The target is a polymerase nucleotidyl transferase domain-containing protein from unclassified Candidatus Sumerlaeota, and the sequence shown may be a single domain of it. Its site spans helices, strands and loops, with nonpolar patches lying beside acidic side chains.

Target sequence: MTVRNRNIDISDEKIEAFCRKWKIRELSLFGSVLREDFGPESDVDFLVVFAPEANWSLLDVIGAEQELSALLGRPVDLVEKQVVKNSANWIRRRHILNTARTVYDG

The starting design, a helical minibinder of 92 residues: SKLKKLVDKIIELIENLFEYFKKRNREIAEVLKELAKKLRKVAENEGEDPIDVFEEIKKSANVKDKRARRKAIKILDRFELDFIKLLKKLKQ

At the outset, binder helix 1 rests against target L58, L59 and I62. Binder helix 4 runs past the target's acidic D43, D45, E65 and D77 and on toward its E80, Q82 and V83. None of these binders was made or tested, so every structure and binding effect described here is a prediction.

Q: What happens when the starting design takes F21Y/R78N/L81N, on helices 1 and 4?

A: The result is a large predicted loss. Originally, binder F21 touches target I62, and binder L81 lies against target Q82, V83 and N86. Binder R78 pairs with target E80, hydrogen-bonds to the W56 backbone and packs against L58 and V83. Short, polar asparagines probably cannot cover the same ground, but the variant has no reliable pose, and no single swap can be blamed. The starting design stays.

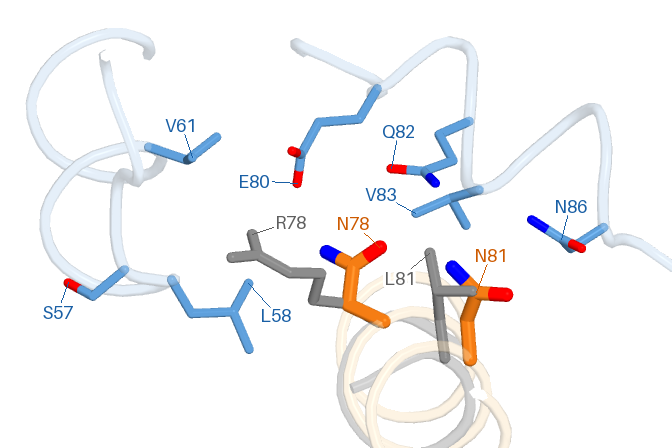
R78N/L81N laid onto the earlier pose, with old side chains gray, new ones orange and target residues, including L58, E80 and V83, blue. Throughout, dashed lines are the polar contacts of just the one model drawn; the text counts only contacts that most of the models share.

Q: How does F21L/R67A/L81A, on the same helices, fare?

A: Predicted affinity is far lower, and the swaps are dropped. Binder R67 starts with a salt bridge to target D43, a hydrogen bond to the E41 backbone and packing against P75. Each swap shrinks an interface side chain, which may cost both polar and nonpolar contact, though the variant cannot be placed with confidence.

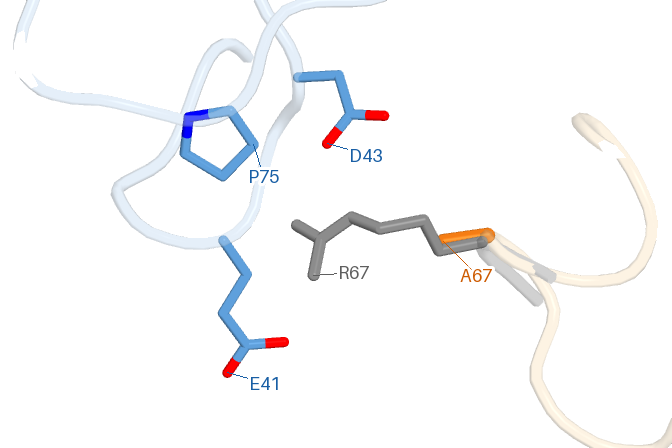
R67A laid onto the earlier pose, near target E41, D43 and P75.

Q: What does K74W, in helix 4, do?

A: It is predicted to boost binding greatly. The lysine forms salt bridges with target E65 and D77, hydrogen-bonds to the L78 backbone and touches V79. Tryptophan gives up the polar links and settles against target V79 and V84. Meanwhile binder K71 picks up target D77, and binder L17 reaches target I62. The broad ring probably buries nonpolar surface while a neighbour takes on some of the charge pairing. K74W is carried forward.

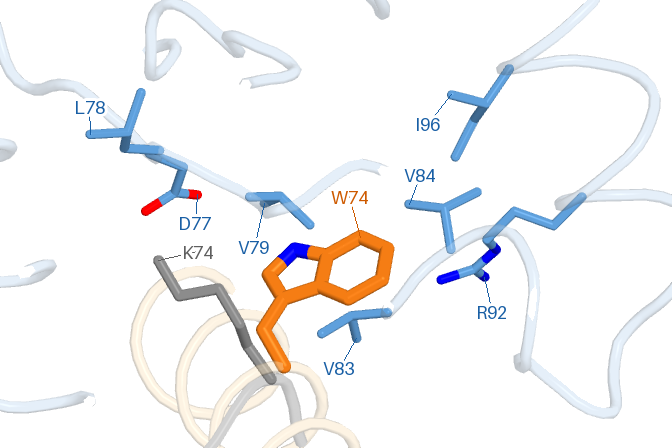
K74W among target D77, V79, V84, R92 and I96.

Q: With W74 in place, what comes of F21Y alone?

A: Predicted affinity is about level with the best design so far, so F21 stays. Either ring rests on target I62, and the added hydroxyl finds no partner.

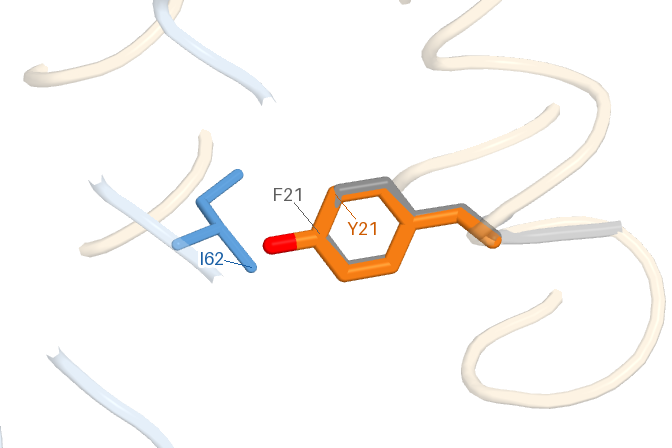
F21Y beside target I62.

Q: What is the effect of Y20K/D77N/R78S, spanning helices 1 and 4?

A: The combination is expected to hurt badly and is not kept. Binder Y20 covers target L59 and I62 and hydrogen-bonds to Q66, whereas binder D77 only grazes target V83. Serine is probably too short to replace binder R78 at target W56, L58 and E80. With no dependable pose for the variant, each swap's share remains unknown.

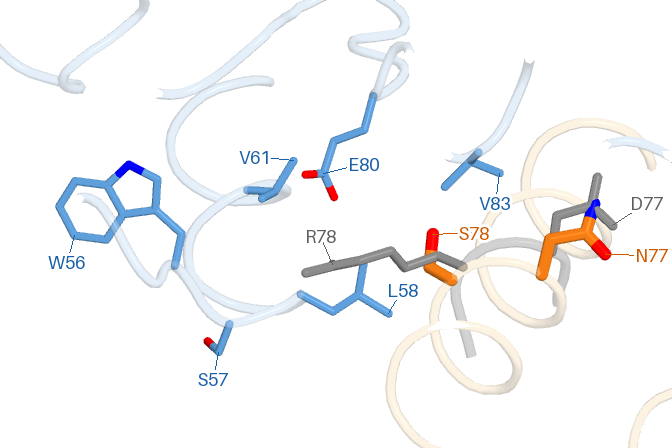
R78S and D77N near target W56, L58, E80 and V83.

Q: How does R70A, in helix 4, compare with the best design so far?

A: Predicted affinity is lower, so R70 stays. The arginine forms salt bridges with target D43, D45 and D77, while alanine makes no lasting contact. Binder L81 also loses target N86. The acidic cluster appears to need a positive partner.

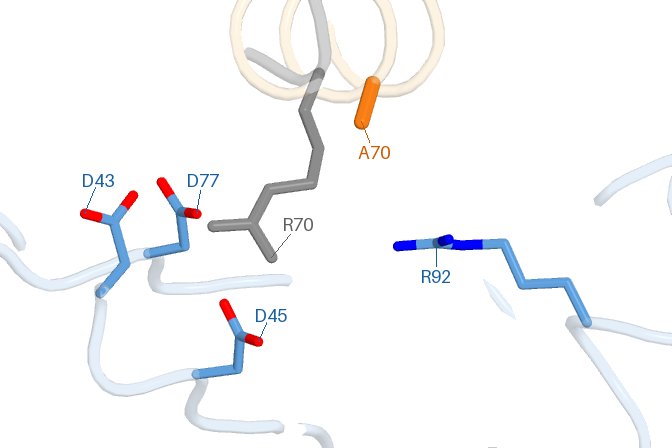
R70A with target D43, D45, D77 and R92.

Q: What follows from R70K/D77E/I84R, all in helix 4?

A: This is a predicted gain, and all three swaps are carried forward. Binder K70 preserves the salt bridges to target D43, D45 and D77. Where binder D77 merely brushes target V83, the longer glutamate hydrogen-bonds to target S87 and pairs with R92. Binder position 84 has no stable contact before or after, and binder W74 adds packing against target I96. The glutamate's reach is a plausible cause, but this trial does not isolate it.

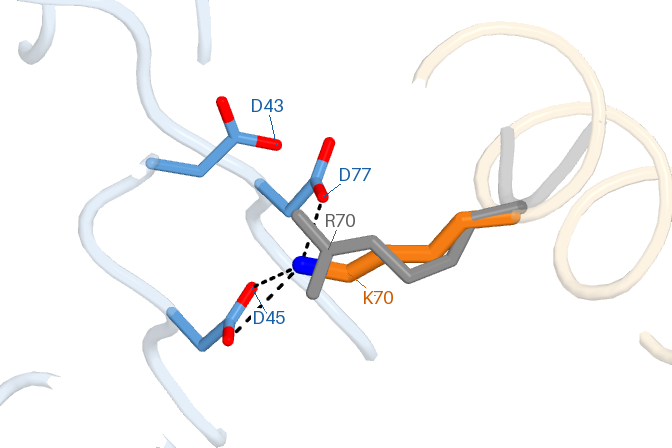
R70K facing target D43, D45 and D77.

Q: What does R67Q, in helix 4, do to this design?

A: It is predicted to diminish binding and is set aside. Arginine lies against target D43 and P75 and forms a salt bridge with D43. Neutral glutamine keeps only the packing on D43, so the lost charge pair may account for the drop.

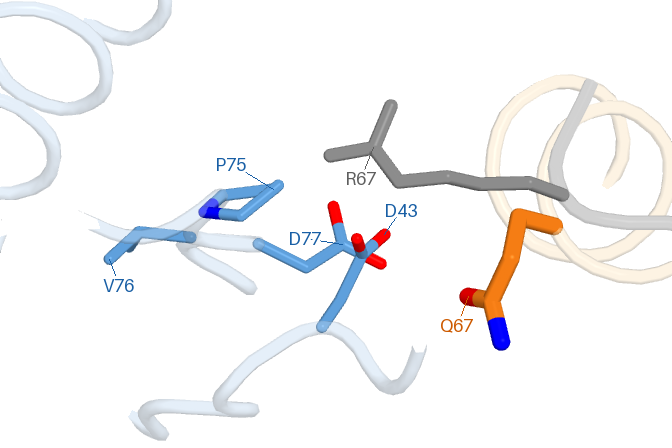
R67Q near target D43, P75, V76 and D77.

Q: How does the design respond to E55R, in helix 3?

A: Predicted binding is essentially unchanged, and E55 remains. Neither side chain holds a contact with the target, which probably explains why reversing the charge matters so little.

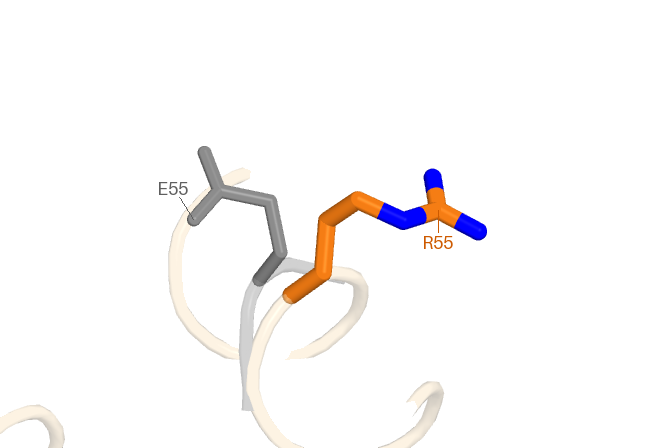
E55R, with no target residue close enough to draw.

Q: What about L17V, in helix 1?

A: The swap is expected to help, and it joins the best design so far. Leucine touches target L58, L59 and I62, while the smaller valine touches only L58. The contacts do not explain the improvement.

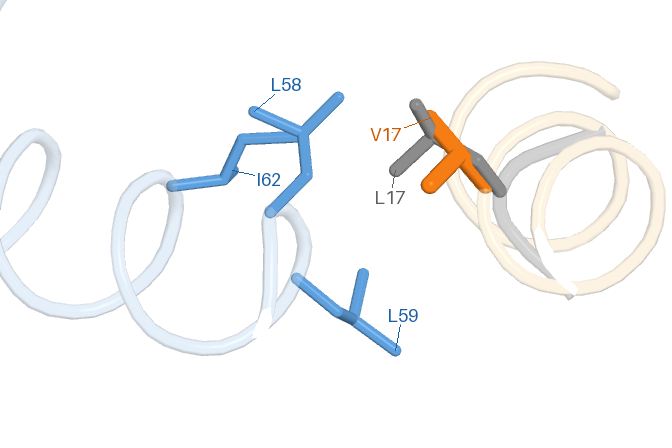
L17V beside target L58, L59 and I62.

Q: What is the outcome of R78P, in helix 4?

A: A large predicted loss follows, so R78 stays. Proline retains contact with target V83 but loses arginine's links to W56, L58 and E80. Other pairs also part: binder I75 from target L58, binder E77 from its hydrogen bond with target S87, and binder K85 from target Q82. Proline lacks both the charge and a backbone hydrogen-bond donor, so it may distort the helix as well as strip away contacts.

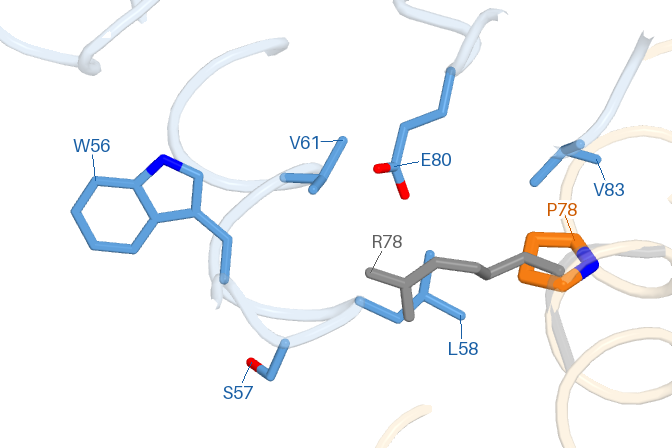
R78P among target W56, L58, E80 and V83.

Q: How does K85I, farther along helix 4, fare?

A: There is no clear predicted change, and K85 is retained. Lysine hydrogen-bonds to target Q82, while isoleucine makes no persistent contact. That bond seems to be worth little, perhaps because water competes for it.

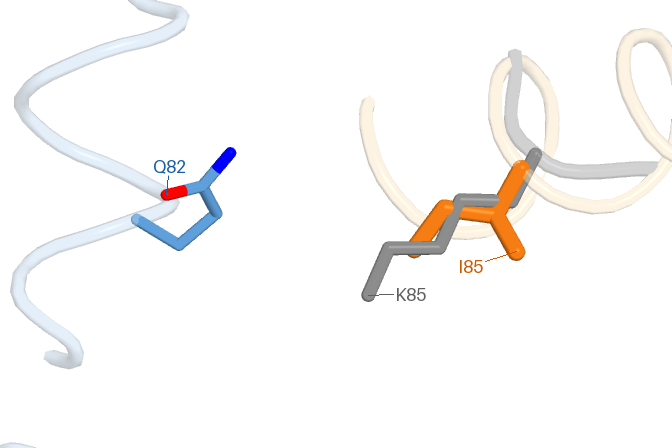
K85I near target Q82.

Q: What results from F21E/E55T/R67Y, on helices 1, 3 and 4?

A: Predicted affinity is much lower, and the set is discarded. Binder E21 scarcely reaches target I62, where phenylalanine packs, and T55 loses a faint touch on target A88. Binder Y67 trades target P75 for packing on S42 and D43 and a hydrogen bond to the E41 backbone, while binder Y20 gains one to target Q66. Placing a charge beside nonpolar I62 is a likely cost, though the swaps cannot be separated.

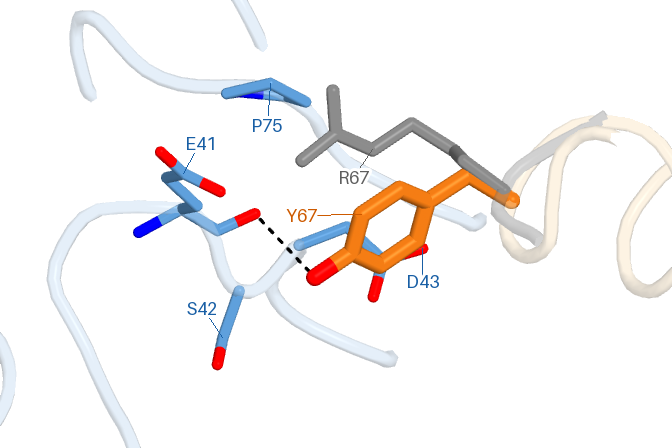
R67Y with target E41, S42, D43 and P75.

Q: What does L81M, in helix 4, bring?

A: Predicted affinity holds about steady, so L81 stays. Methionine keeps leucine's packing on target Q82 and V83 but not N86, and binder K85 loses its hydrogen bond to target Q82. A flexible nonpolar chain appears to cover this surface adequately.

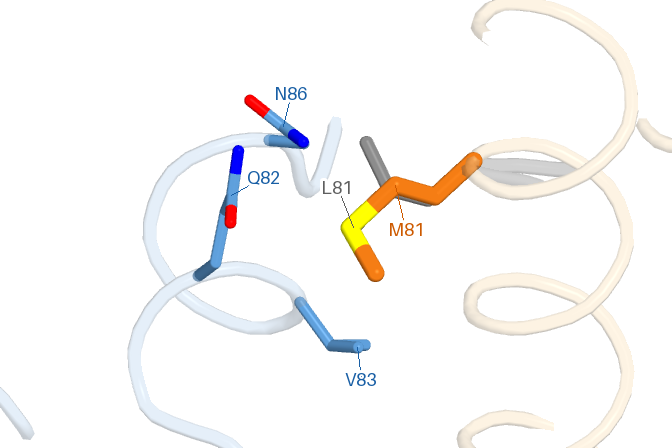
L81M against target Q82, V83 and N86.

Q: And L81Y at the same position?

A: It brings neither a predicted gain nor a loss, and is not adopted. Like leucine, tyrosine lies on target Q82, V83 and N86, although the bond from binder K85 to target Q82 again disappears. The position seems to accept bulky side chains of different shapes.

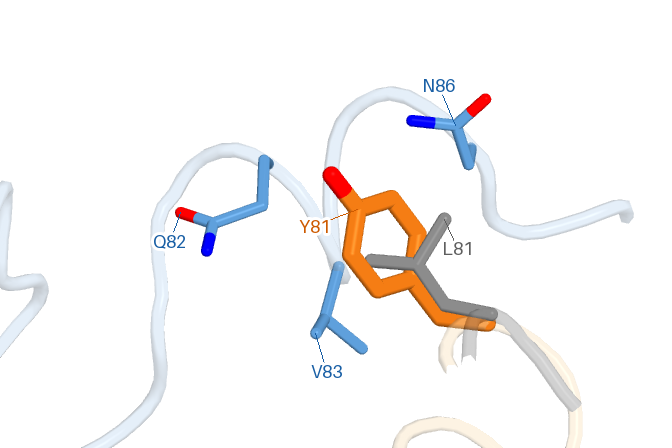
L81Y against target Q82, V83 and N86.

Q: How does Y20L/K70G/E77W, on helices 1 and 4, turn out?

A: It is predicted to diminish binding sharply and is rejected. Binder L20 only skims target I62 and Q66, where tyrosine covers L59 and I62. Binder G70 abandons the target's aspartate cluster, and W77 exchanges polar links to target S87 and R92 for packing on E80, Q82 and V83.

The pose also shifts. Binder R24 now pairs with target E65 and D77, and binder V17 meets target I62, but binder F21 leaves I62 and binder W74 leaves target V84 and R92. The new contacts apparently fail to replace the old, with no one swap shown to be responsible.

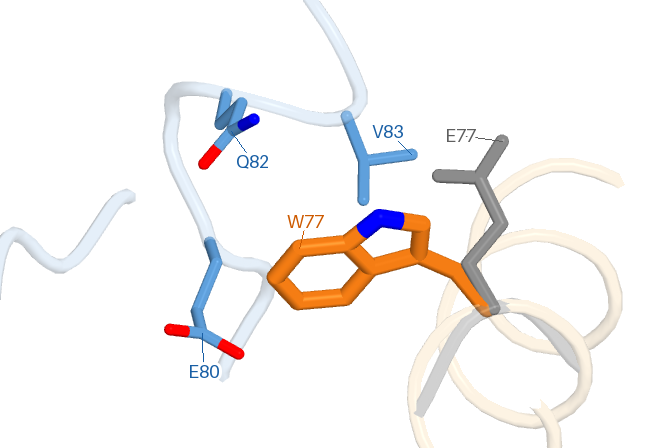
E77W near target E80, Q82 and V83, with the old binder laid onto the new pose.

Q: What happens with E55I, in helix 3?

A: Predicted binding is much the same, and E55 is kept. In the best design so far, the glutamate just grazes target A88, while isoleucine has no regular partner. The position appears peripheral.

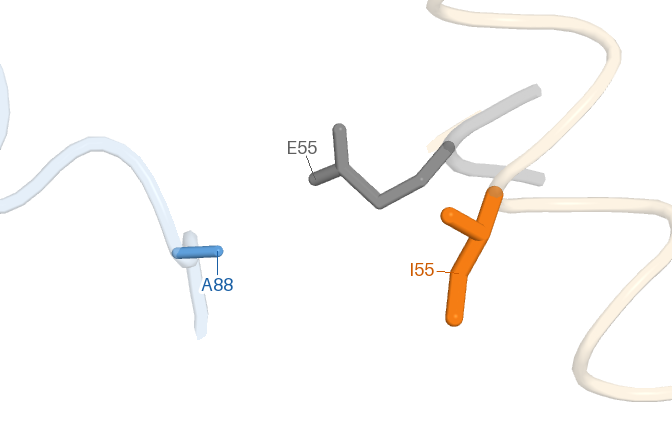
E55I near target A88.

Q: What is the effect of K71E, in helix 4?

A: It is expected to hurt, so K71 remains. Lysine forms salt bridges with target E65 and D77. Glutamate loses them and puts its own negative charge near E65, probably turning attraction into repulsion.

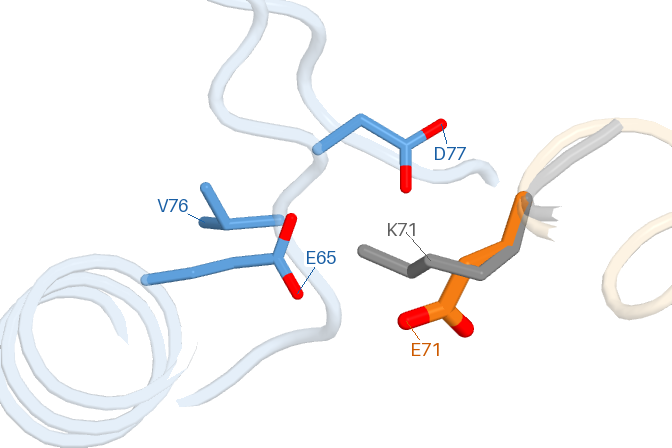
K71E facing target E65, V76 and D77.

Q: What does R67Q do in the design that carries V17?

A: This time predicted affinity is about unchanged, and R67 stays. Here the arginine only rests on target P75, and glutamine lightly touches D43. Binder Y20 gains a hydrogen bond to target Q66, while binder K70 loses its salt bridge to target D43. Unlike in the earlier trial, R67 has no salt bridge to give up, which may be why the same swap costs less.

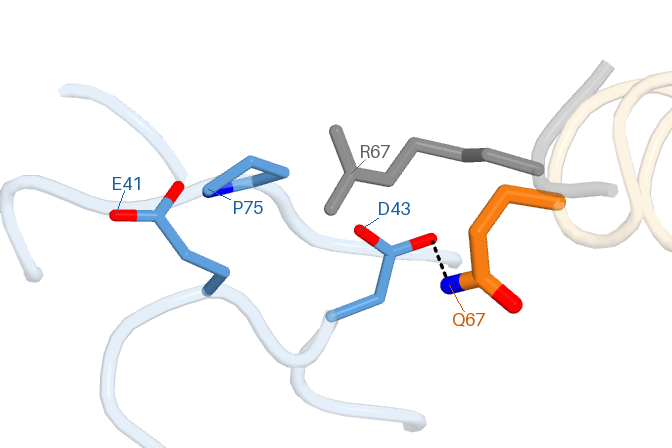
R67Q near target E41, D43 and P75.

The best design overall carries L17V/R70K/K74W/D77E/I84R, a large predicted gain over the start, and its interface is modelled with confidence.

Final sequence: SKLKKLVDKIIELIENVFEYFKKRNREIAEVLKELAKKLRKVAENEGEDPIDVFEEIKKSANVKDKRARKKAIWILERFELDFRKLLKKLKQ

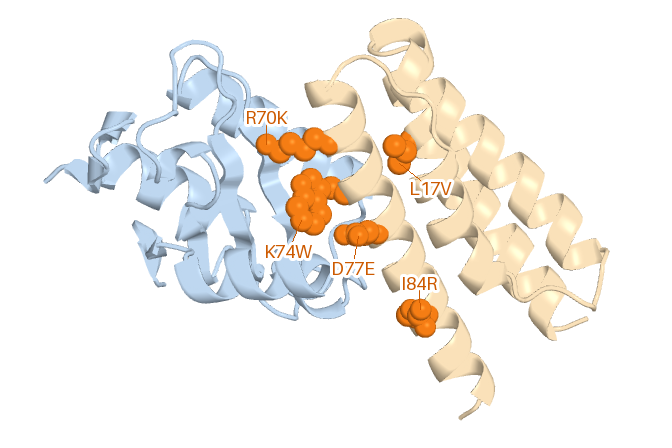
The final complex, with the target pale blue, the binder pale orange and side chains that differ from the start as orange spheres.

Against this target, the predictions favor a helix 4 that combines nonpolar bulk with well-placed charges. Tryptophan at binder position 74, the strongest single swap, ends up against target F30, V79, V84, R92 and I96. Positive side chains at binder 70 and 71 suit the acidic patch of target D43, D45, E65 and D77, and arginine at binder 78 engages target W56, L58 and E80. Glutamate at binder 77 reaches target S87 and R92, although its benefit is seen only alongside other swaps.

On helix 1, the predictions favor valine over leucine at 17 and are consistent with aromatic rings at 20 and 21, together covering target L58, L59 and I62. Binder 55 and 85 tolerate the single swaps tried, 81 accepts leucine, methionine or tyrosine, and the value of arginine at 67 depends on context. The changes to avoid are removing the positive charge at binder 70, reversing it at 71, putting proline at 78, and changing the chemical character of several interface residues at once.